# Antibody variants against cell division protein DivIVA

The target is DivIVA from Bacillaceae: MKYFTVEEANQLLPVIIRELEALQQLQLSFVKFYDQLEKLRLSDNPPDEDFFVLESKLDFMEMEAQSYIHNIHAFGAELKDIHAGLVDFPAMIENEEVLLCWRQGEPAITHYHGIEEGYTNRKSLEN

The starting antibody Fv, numbered sequentially along each chain: VH: QVQLVQSGAEVKKPGASVKVSCKAFGYTFTSFKIHWVRQAPGQGLEWVGWINPNSGDTNYAQKFQGRVTMTRDTSISTAYMELSRLRSDDTAVYYCARSLTILLPMDIWGQGTMVTVSS VL: DIQMTQSPSSVSASVGDRVTIACRASESILEYLNWYQQRPGKAPQLLIYAASYLQSGVPSRFSGSGSGTDFTLTINSLQPEDFATYYCQQDPYFNSTFGGGTKLEIK

Here is the predicted structure of the unmutated complex.
């Protein structure tokens, strides 16, 4: 496990944001194609080719989503919430394991929480 | 036909462990996450966690962290949930359900497994 | 982390009535909210995904709406089989959270 300084985690934010935004766009598109598949399942005589093409597209989008998530995790970050844009970074503060906590829209990492805690319990890094 | 079939009811004593199975039929097992959701008698639904059968990655609700282990055997299209150090308030019906990674409608549910914890 | 609050916790209604059930998220979840129906003694069943998309096989008397933090499930012209418990659910990548449920009872 990699432990980040605040500076190291902040340096990754531009790359993390790029992956996260791609994932969020993919999520929006996926809903539309999933709805198309469900409607095709209701049709009386769906063409086998159309069903196969749509299922294949959804499978590919799922693999793309897993790739974006993998990239975030490969940097050592932990994706917590796709639509809220929550990402944690393992760190050590005063010899204690914690998670640096970043929410999309924040210009830098300013908070952390314990391993067993979440966003709502996060504390300021102020000092 | 797409379905999830769970193992039978279990009766356990406090402090024991239970392992519930969930076998998938009629779809590509590795393409969908398997969630575990429980429901105590007369209570609402409580999410326990999920496993990605392709990677083996897991996420557990904070309440169950350290007590739950989710595994799978892709050769028999089966997911497992093991809950340790059982207490009487773990008495519940345990459901498995599938979803995709990126979107979480749990579109297919297992029939449920009653786990009773009593002395 | 995100809390899902359903209201009311129970509602009494008659066959043919229109019923609306509310779900509120503690933070914006955009449109990523699902609704489930659970009949007594049965597993839950998906009704609506992504706030407003009807799952295949679900009658058109069910509809969902909302985005951000406030969501509703509406049942037009209740049928006897609609007397069940309804749950909302949000889905971030890491954790999932269900609402407390709304029990729909015969008046």
């Amino acid at each position: 496990m990699k432990y980040f300084t605040v500076e190291e985690a902040n340096q990754l934010l531009p790359v993390i944001i790029r992956e996260l935004e791609a994932l969020q766009q993919l999520q929006l598109s996926f809903v539309k194609f999933y709805d198309q598949l469900e409607k095709l399942r209701l049709s009386d005589n769906p063409p086998d080719e159309d069903f196969f093409v749509l299922e294949s597209k959804l499978d590919f989008m799922e693999m793309e989503a897993q790739s974006y998530i993998h990239n975030i995790h490969a940097f050592g970050a932990e994706l917590k919430d796709i639509h809220a844009g929550l990402v944690d970074f393992p760190a050590m503060i005063e010899n204690e394991e914690v998670l640096l906590c970043w929410r999309q829209g924040e210009p830098a990492i300013t908070h952390y929480h314990g391993i067993e805690e979440g966003y709502t319990n996060r504390k300021s890094l102020e000092n | 036909q797409v379905q999830l079939v769970q193992s039978g009811a279990e009766v356990k004593k406090p402090g024991a462990s239970v392992k519930v199975s969930c076998k998938a039929f009629g779809y590509t097992f590795t393409s969908f996450k398997i969630h575990w959701v429980r429901q105590a008698p007369g209570q609402g639904l409580e999410w326990v966690g999920w496993i990605n059968p392709n990677s083996g990655d897991t996420n557990y609700a904070q309440k169950f962290q350290g007590r739950v282990t989710m595994t799978r055997d892709t050769s028999i299209s089966t997911a497992y949930m093991e809950l340790s150090r059982l207490r009487s308030d773990d008495t519940a019906v345990y459901y498995c359900a599938r979803s995709l990674t990126i979107l979480l409608p749990m579109d297919i549910w297992g029939q449920g497994t009653m786990v009773t914890v009593s002395s | 982390d995100i809390q899902m609050t359903q209201s009311p916790s129970s509602v009494s209604a008659s066959v043919g009535d229109r019923v609306t059930i509310a779900c509120r998220a503690s933070e914006s979840i955009l449109e990523y909210l699902n609704w489930y129906q659970q009949r007594p003694g049965k597993a839950p069943q998906l009704l609506i995904y992504a706030a407003s998309y009807l799952q295949s096989g679900v009658p058109s008397r069910f509809s969902g709406s909302g985005s951000g933090t406030d969501f509703t499930l509406t049942i037009n012209s209740l049928q006897p089989e609609d007397f069940a418990t309804y749950y909302c659910q949000q889905d971030p990548y890491f954790n999932s959270t269900f609402g407390g449920g709304t029990k729909l009872e015969i008046k």

All structures and outcomes here are computed predictions, and none has been confirmed by experiment.

## 1. Light-chain Tyr93→Ser

Swapping light-chain Tyr93→Ser in CDR-L3 lowers predicted affinity. The tyrosine lies against target Ile69, His73, Leu79 and Ile82, a largely hydrophobic patch that serine is probably too small and polar to cover. The variant cannot be placed reliably on the target, so its contacts are unknown. The starting design remains the running best.

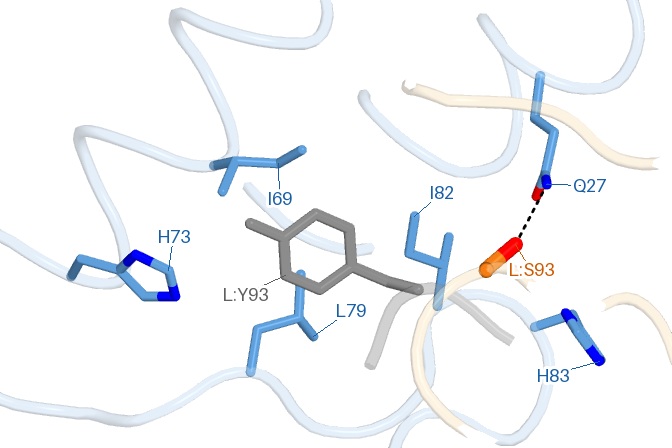
Light-chain Tyr93→Ser near target Ile69, His73, Leu79 and Ile82, with the old side chain gray, the new one orange and target residues blue. These views use one predicted model apiece and draw its polar contacts as dashes; the discussion ignores those that don't recur across predictions.

## 2. Heavy-chain Leu103→Phe and light-chain Ile29→Val

With heavy-chain Leu103→Phe in CDR-H3 and light-chain Ile29→Val in CDR-L1, predicted affinity is higher. The leucine meets target Phe30, Val31 and Tyr34; phenylalanine keeps Phe30 and trades the others for Leu23, Gln27 and Ile82. Valine only grazes target His83, where isoleucine packs. The aromatic ring plausibly fills a hydrophobic site better, although neither swap is tested alone. Both enter the running best.

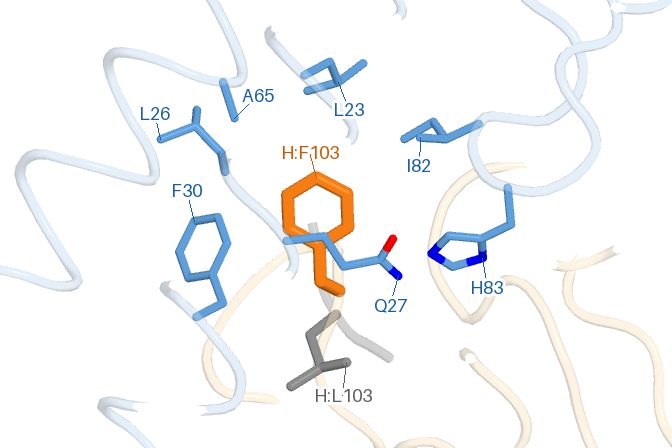
Heavy-chain Leu103→Phe among target Leu23, Gln27, Phe30 and Ile82.

## 3. Light-chain Ser28→Gly and Tyr32→Ala

Two CDR-L1 swaps, light-chain Ser28→Gly and Tyr32→Ala, together raise predicted affinity. Position 28 skims target His83 and Ala84 both before and after. Alanine gives up the tyrosine's contacts with target Gln27 and Val31 but retains His83, against which light-chain Leu30 now also rests. Less bulk may let the loop settle around that histidine, though the credit cannot be divided. Both swaps carry forward.

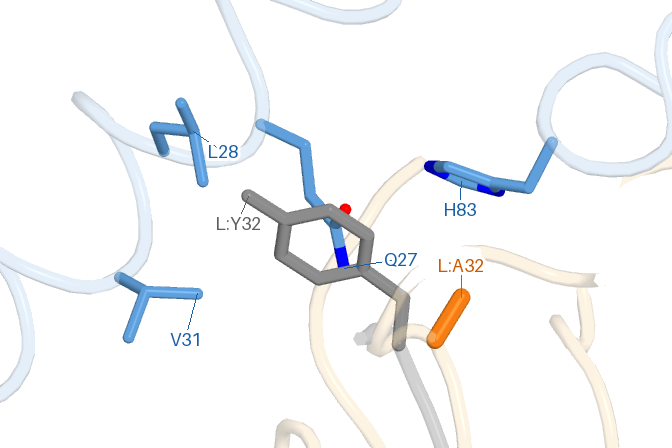
Light-chain Tyr32→Ala beside target Gln27, Val31 and His83.

## 4. Heavy-chain Lys33→Tyr

Heavy-chain Lys33→Tyr in CDR-H1 leaves predicted affinity about the same. Lysine hardly reaches target Glu62, whereas tyrosine lies against it and forms a hydrogen bond. Two losses may offset this gain: heavy-chain Ile102 leaves target Ala65, and light-chain Phe94 leaves target Ile69. The running best keeps lysine.

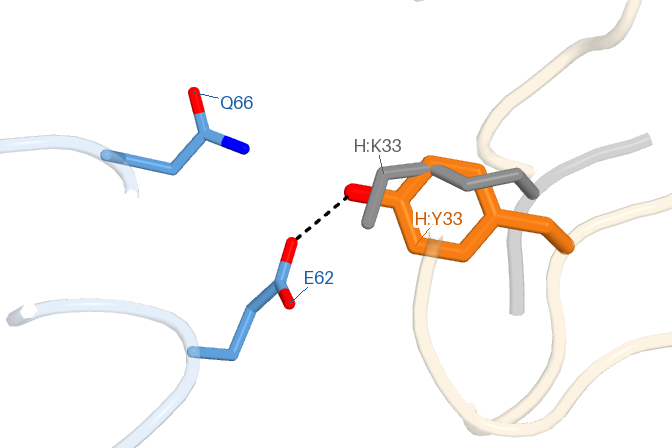
Heavy-chain Lys33→Tyr with target Glu62 and Gln66.

## 5. Light-chain Ala32→Ser

After light-chain Ala32→Ser in CDR-L1, predicted affinity is far lower. Serine preserves the packing against target His83 and adds a hydrogen bond to it. However, hydrogen bonds disappear between light-chain Glu27 and target Tyr119, and between light-chain Gln90 and target Asp81. Accommodating the hydroxyl may shift neighbouring loops at a cost the new bond cannot repay. Alanine stays.

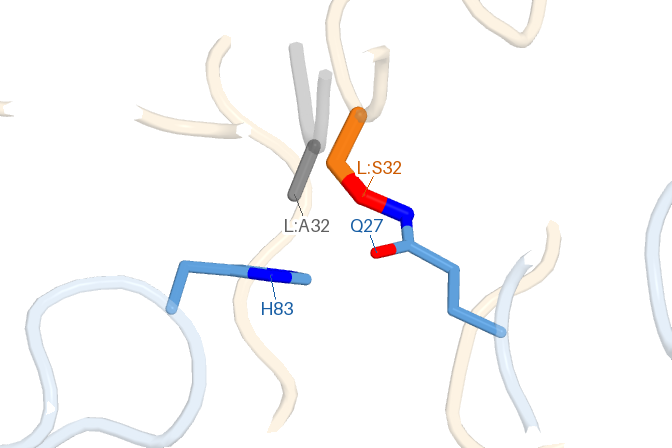
Light-chain Ala32→Ser next to target Gln27 and His83.

## 6. Light-chain Tyr53→Thr

The CDR-L2 swap light-chain Tyr53→Thr gives much lower predicted affinity. Tyrosine rests on target Val31 and Asp35, one helical turn apart, while the shorter threonine makes no consistent contact. Heavy-chain Asp107 also comes close to target Glu38, pairing two negative charges. Lost packing and added repulsion could both contribute. The running best is unchanged.

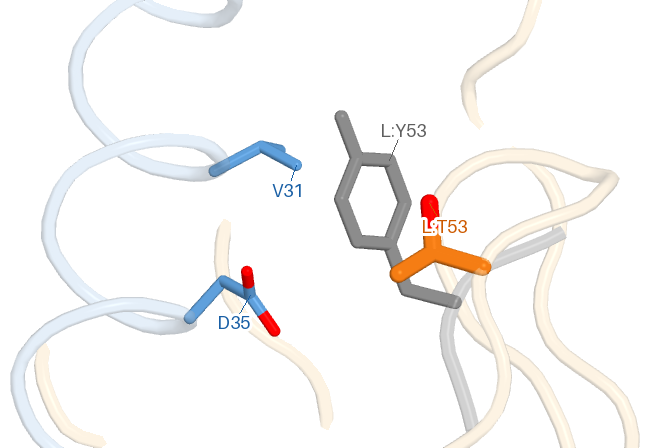
Light-chain Tyr53→Thr with target Val31 and Asp35.

## 7. Heavy-chain Phe103→Tyr and light-chain Leu30→Glu

Combining heavy-chain Phe103→Tyr in CDR-H3 with light-chain Leu30→Glu in CDR-L1 sharply lowers predicted affinity. In the running best, the phenylalanine nestles among target Leu23, Leu26, Gln27, Phe30 and Ala65, and the leucine meets target Gln24 and His83. The variant has no dependable modelled placement. Burying either a hydroxyl or a carboxylate could be costly, but this trial cannot separate the two. Neither swap is kept.

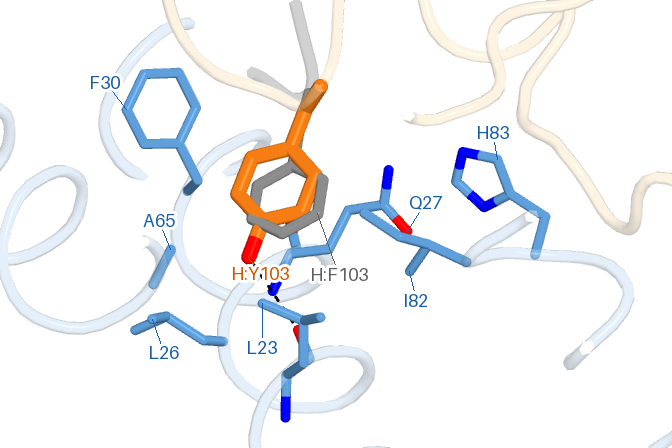
Heavy-chain Phe103→Tyr among target Leu23, Leu26, Gln27, Phe30 and Ala65.

## 8. Light-chain Ala32→Gln and Asp91→Asn

When light-chain Ala32→Gln in CDR-L1 accompanies light-chain Asp91→Asn in CDR-L3, predicted affinity is far lower. Glutamine reaches target Gln27 as well as His83, while asparagine removes a negative charge near target Asp81 and hydrogen-bonds to His83. Yet the two hydrogen bonds lost in trial 5 vanish again, and heavy-chain Leu100 leaves target Tyr34. The repetition points to position 32 without clearing the asparagine. Both swaps are dropped.

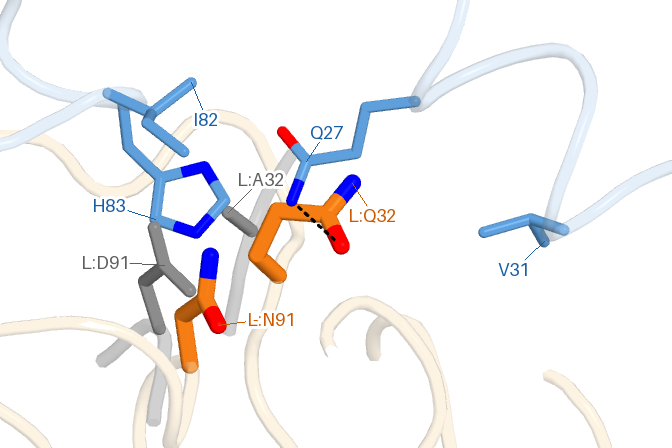
Light-chain Ala32→Gln and Asp91→Asn near target Gln27 and His83.

## 9. Light-chain Val29→Met and Tyr53→Leu

Light-chain Val29→Met in CDR-L1 and Tyr53→Leu in CDR-L2 jointly yield much lower predicted affinity. Methionine, like valine, only brushes target His83. Leucine scarcely meets target Val31 and loses Asp35, and heavy-chain Asp107 again approaches target Glu38. The resemblance to trial 6 suggests that losing the tyrosine matters, though methionine may contribute. The running best stands.

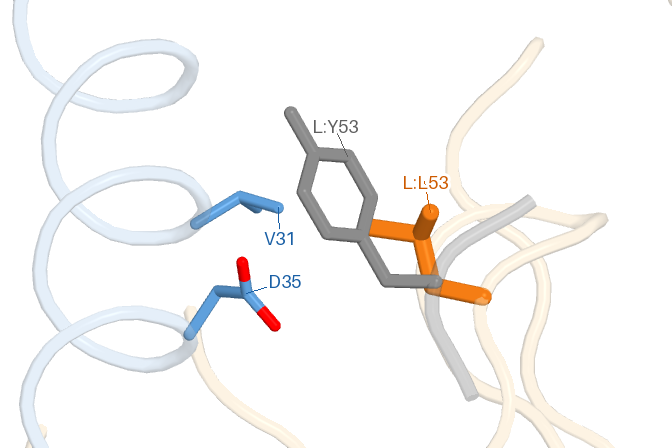
Light-chain Tyr53→Leu beside target Val31 and Asp35.

## 10. Heavy-chain Thr101→Ser

With heavy-chain Thr101→Ser in CDR-H3, predicted affinity is higher. Threonine sits against target Phe30 and Glu62; serine keeps the Phe30 contact and hydrogen-bonds to Glu62. Removing the methyl group may free the hydroxyl to face the carboxylate. Farther away, light-chain Asp1 gains a hydrogen bond to the backbone of target Tyr119. Serine joins the running best.

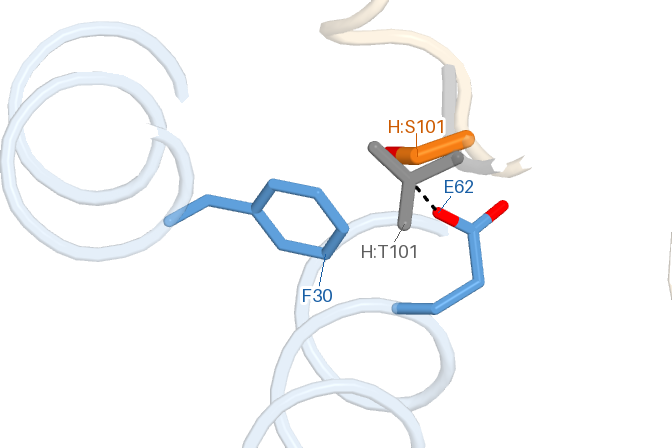
Heavy-chain Thr101→Ser with target Phe30 and Glu62.

## 11. Light-chain Gly28→Tyr

Light-chain Gly28→Tyr in CDR-L1 makes predicted affinity far lower. Both residues make only glancing contact with target His83 and Ala84, so the contacts do not explain the result. The loop may need glycine's small size or backbone freedom. Glycine is retained.

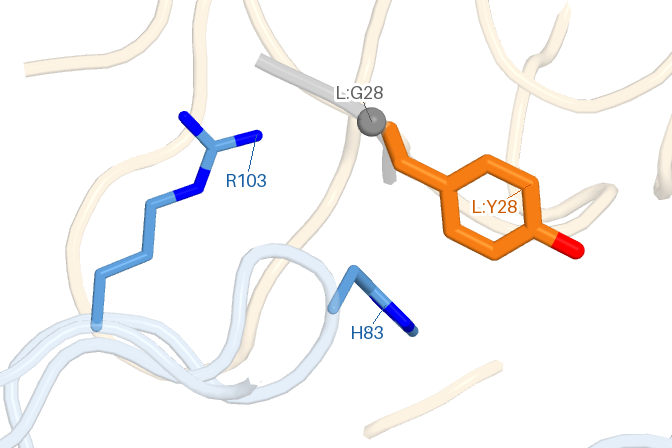
Light-chain Gly28→Tyr near target His83 and Arg103.

## 12. Heavy-chain Ile102→Val and light-chain Tyr49→His

Pairing heavy-chain Ile102→Val in CDR-H3 with the framework swap light-chain Tyr49→His greatly lowers predicted affinity. Valine exchanges the isoleucine's contact with target Ala65 for Ile69 and Ile82, and its backbone hydrogen-bonds to target Glu62. Histidine keeps target Tyr34 but loses Val31. Light-chain Asp1 also loses its bond to target Tyr119, and light-chain Ile2 leaves target Ala84 and Leu86. Either swap could drive this apparent shift in fit, and neither is adopted.

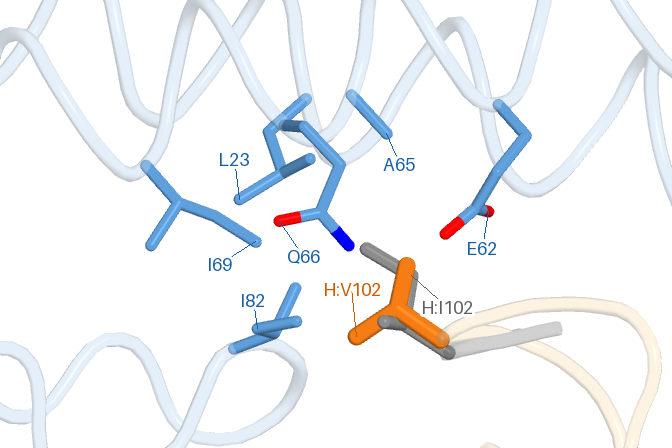
Heavy-chain Ile102→Val among target Glu62, Ala65, Ile69 and Ile82.

## 13. Heavy-chain Lys33→Tyr

Made on the current running best, heavy-chain Lys33→Tyr in CDR-H1 raises predicted affinity. Lysine only grazes target Glu62 and Gln66, whereas tyrosine, whose hydroxyl can both donate and accept, hydrogen-bonds to each. Heavy-chain Ile102 also gains packing against target Glu62. The background differs from trial 4 only by heavy-chain Ser101, which suggests that the smaller residue lets tyrosine engage this helix productively. The swap carries forward.

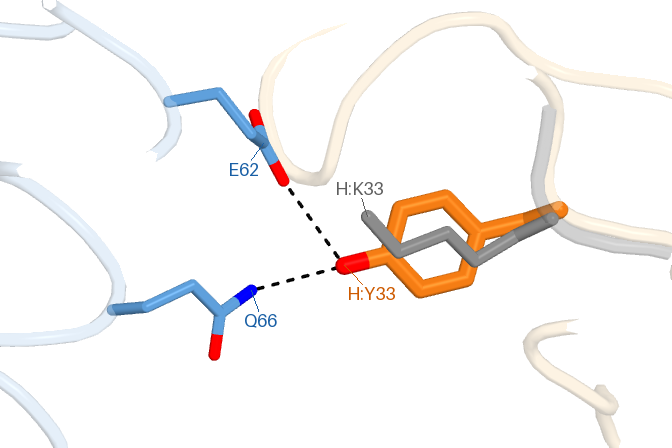
Heavy-chain Lys33→Tyr beside target Glu62 and Gln66.

## 14. Light-chain Asp91→Val

Following light-chain Asp91→Val in CDR-L3, predicted affinity is much lower. The aspartate lies against target Asp81 despite their like charges; valine merely brushes target His83. Heavy-chain Ile102 loses its hold on target Glu62, and heavy-chain Arg98 approaches the similarly positive target Arg41. The aspartate may support a loop arrangement worth more than its local repulsion costs. It stays in the running best.

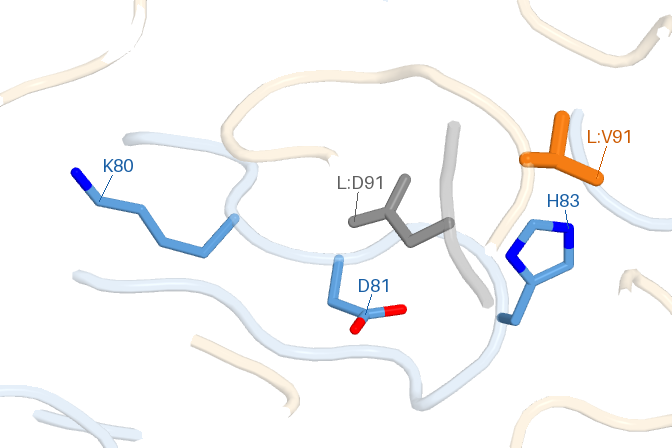
Light-chain Asp91→Val near target Lys80, Asp81 and His83.

## 15. Heavy-chain Leu100→Tyr

With heavy-chain Leu100→Tyr in CDR-H3, predicted affinity is essentially unchanged. Leucine rests on target Tyr34, and tyrosine extends that contact to Phe30 and Leu58. The wider footprint brings no evident benefit, perhaps because accommodating the ring and its hydroxyl has a matching cost. Leucine remains.

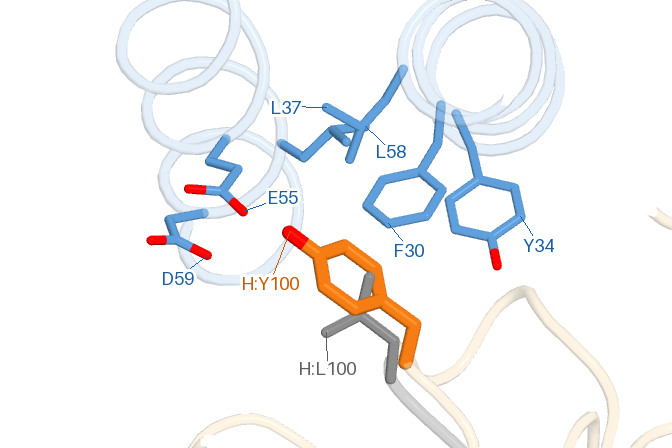
Heavy-chain Leu100→Tyr with target Phe30, Tyr34 and Leu58.

## The final design

The overall best comes from trial 13, with far higher predicted affinity than the start and a confidently modelled interface. It carries heavy-chain Lys33→Tyr, Thr101→Ser and Leu103→Phe, plus light-chain Ser28→Gly, Ile29→Val and Tyr32→Ala.

Its sequence: VH: QVQLVQSGAEVKKPGASVKVSCKAFGYTFTSFYIHWVRQAPGQGLEWVGWINPNSGDTNYAQKFQGRVTMTRDTSISTAYMELSRLRSDDTAVYYCARSLSIFLPMDIWGQGTMVTVSS VL: DIQMTQSPSSVSASVGDRVTIACRASEGVLEALNWYQQRPGKAPQLLIYAASYLQSGVPSRFSGSGSGTDFTLTINSLQPEDFATYYCQQDPYFNSTFGGGTKLEIK

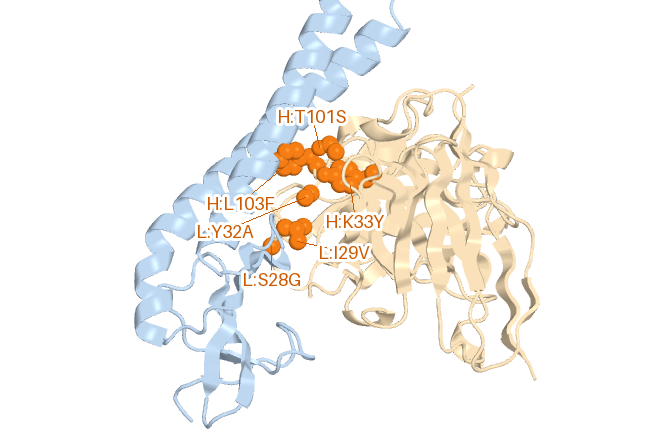
The whole final complex, with the target pale blue, the binder pale orange and side chains that differ from the start as orange spheres.

## What DivIVA wants from a binder

Along the target's helices, the predictions favor aromatic packing: heavy-chain Phe103 among target Leu23, Leu26, Phe30 and Ala65, and light-chain Tyr49 and Tyr53 across target Val31, Tyr34 and Asp35. Heavy-chain position 100 accepts leucine or tyrosine. At target Glu62 and Gln66, they favor the hydroxyls of heavy-chain Ser101 and Tyr33, with the tyrosine helping only once the serine is present.

Around target His83, they favor small residues at light-chain positions 28 and 32, with nonpolar light-chain Leu30 between them. They also favor keeping light-chain Asp91 and Tyr93, along with the polar links from light-chain Glu27 to target Arg103 and Tyr119 and from light-chain Gln90 to target Asp81.

Single swaps argue against light-chain Tyr28, Ser32, Thr53, Val91 and Ser93. The cautions against added polarity at heavy-chain 103 or light-chain 30, and against smaller residues at heavy-chain 102 or light-chain 49, rest only on paired swaps. Throughout, the predictions favor preserving the surrounding contacts over gaining one hydrogen bond or removing one like-charge pair at their expense.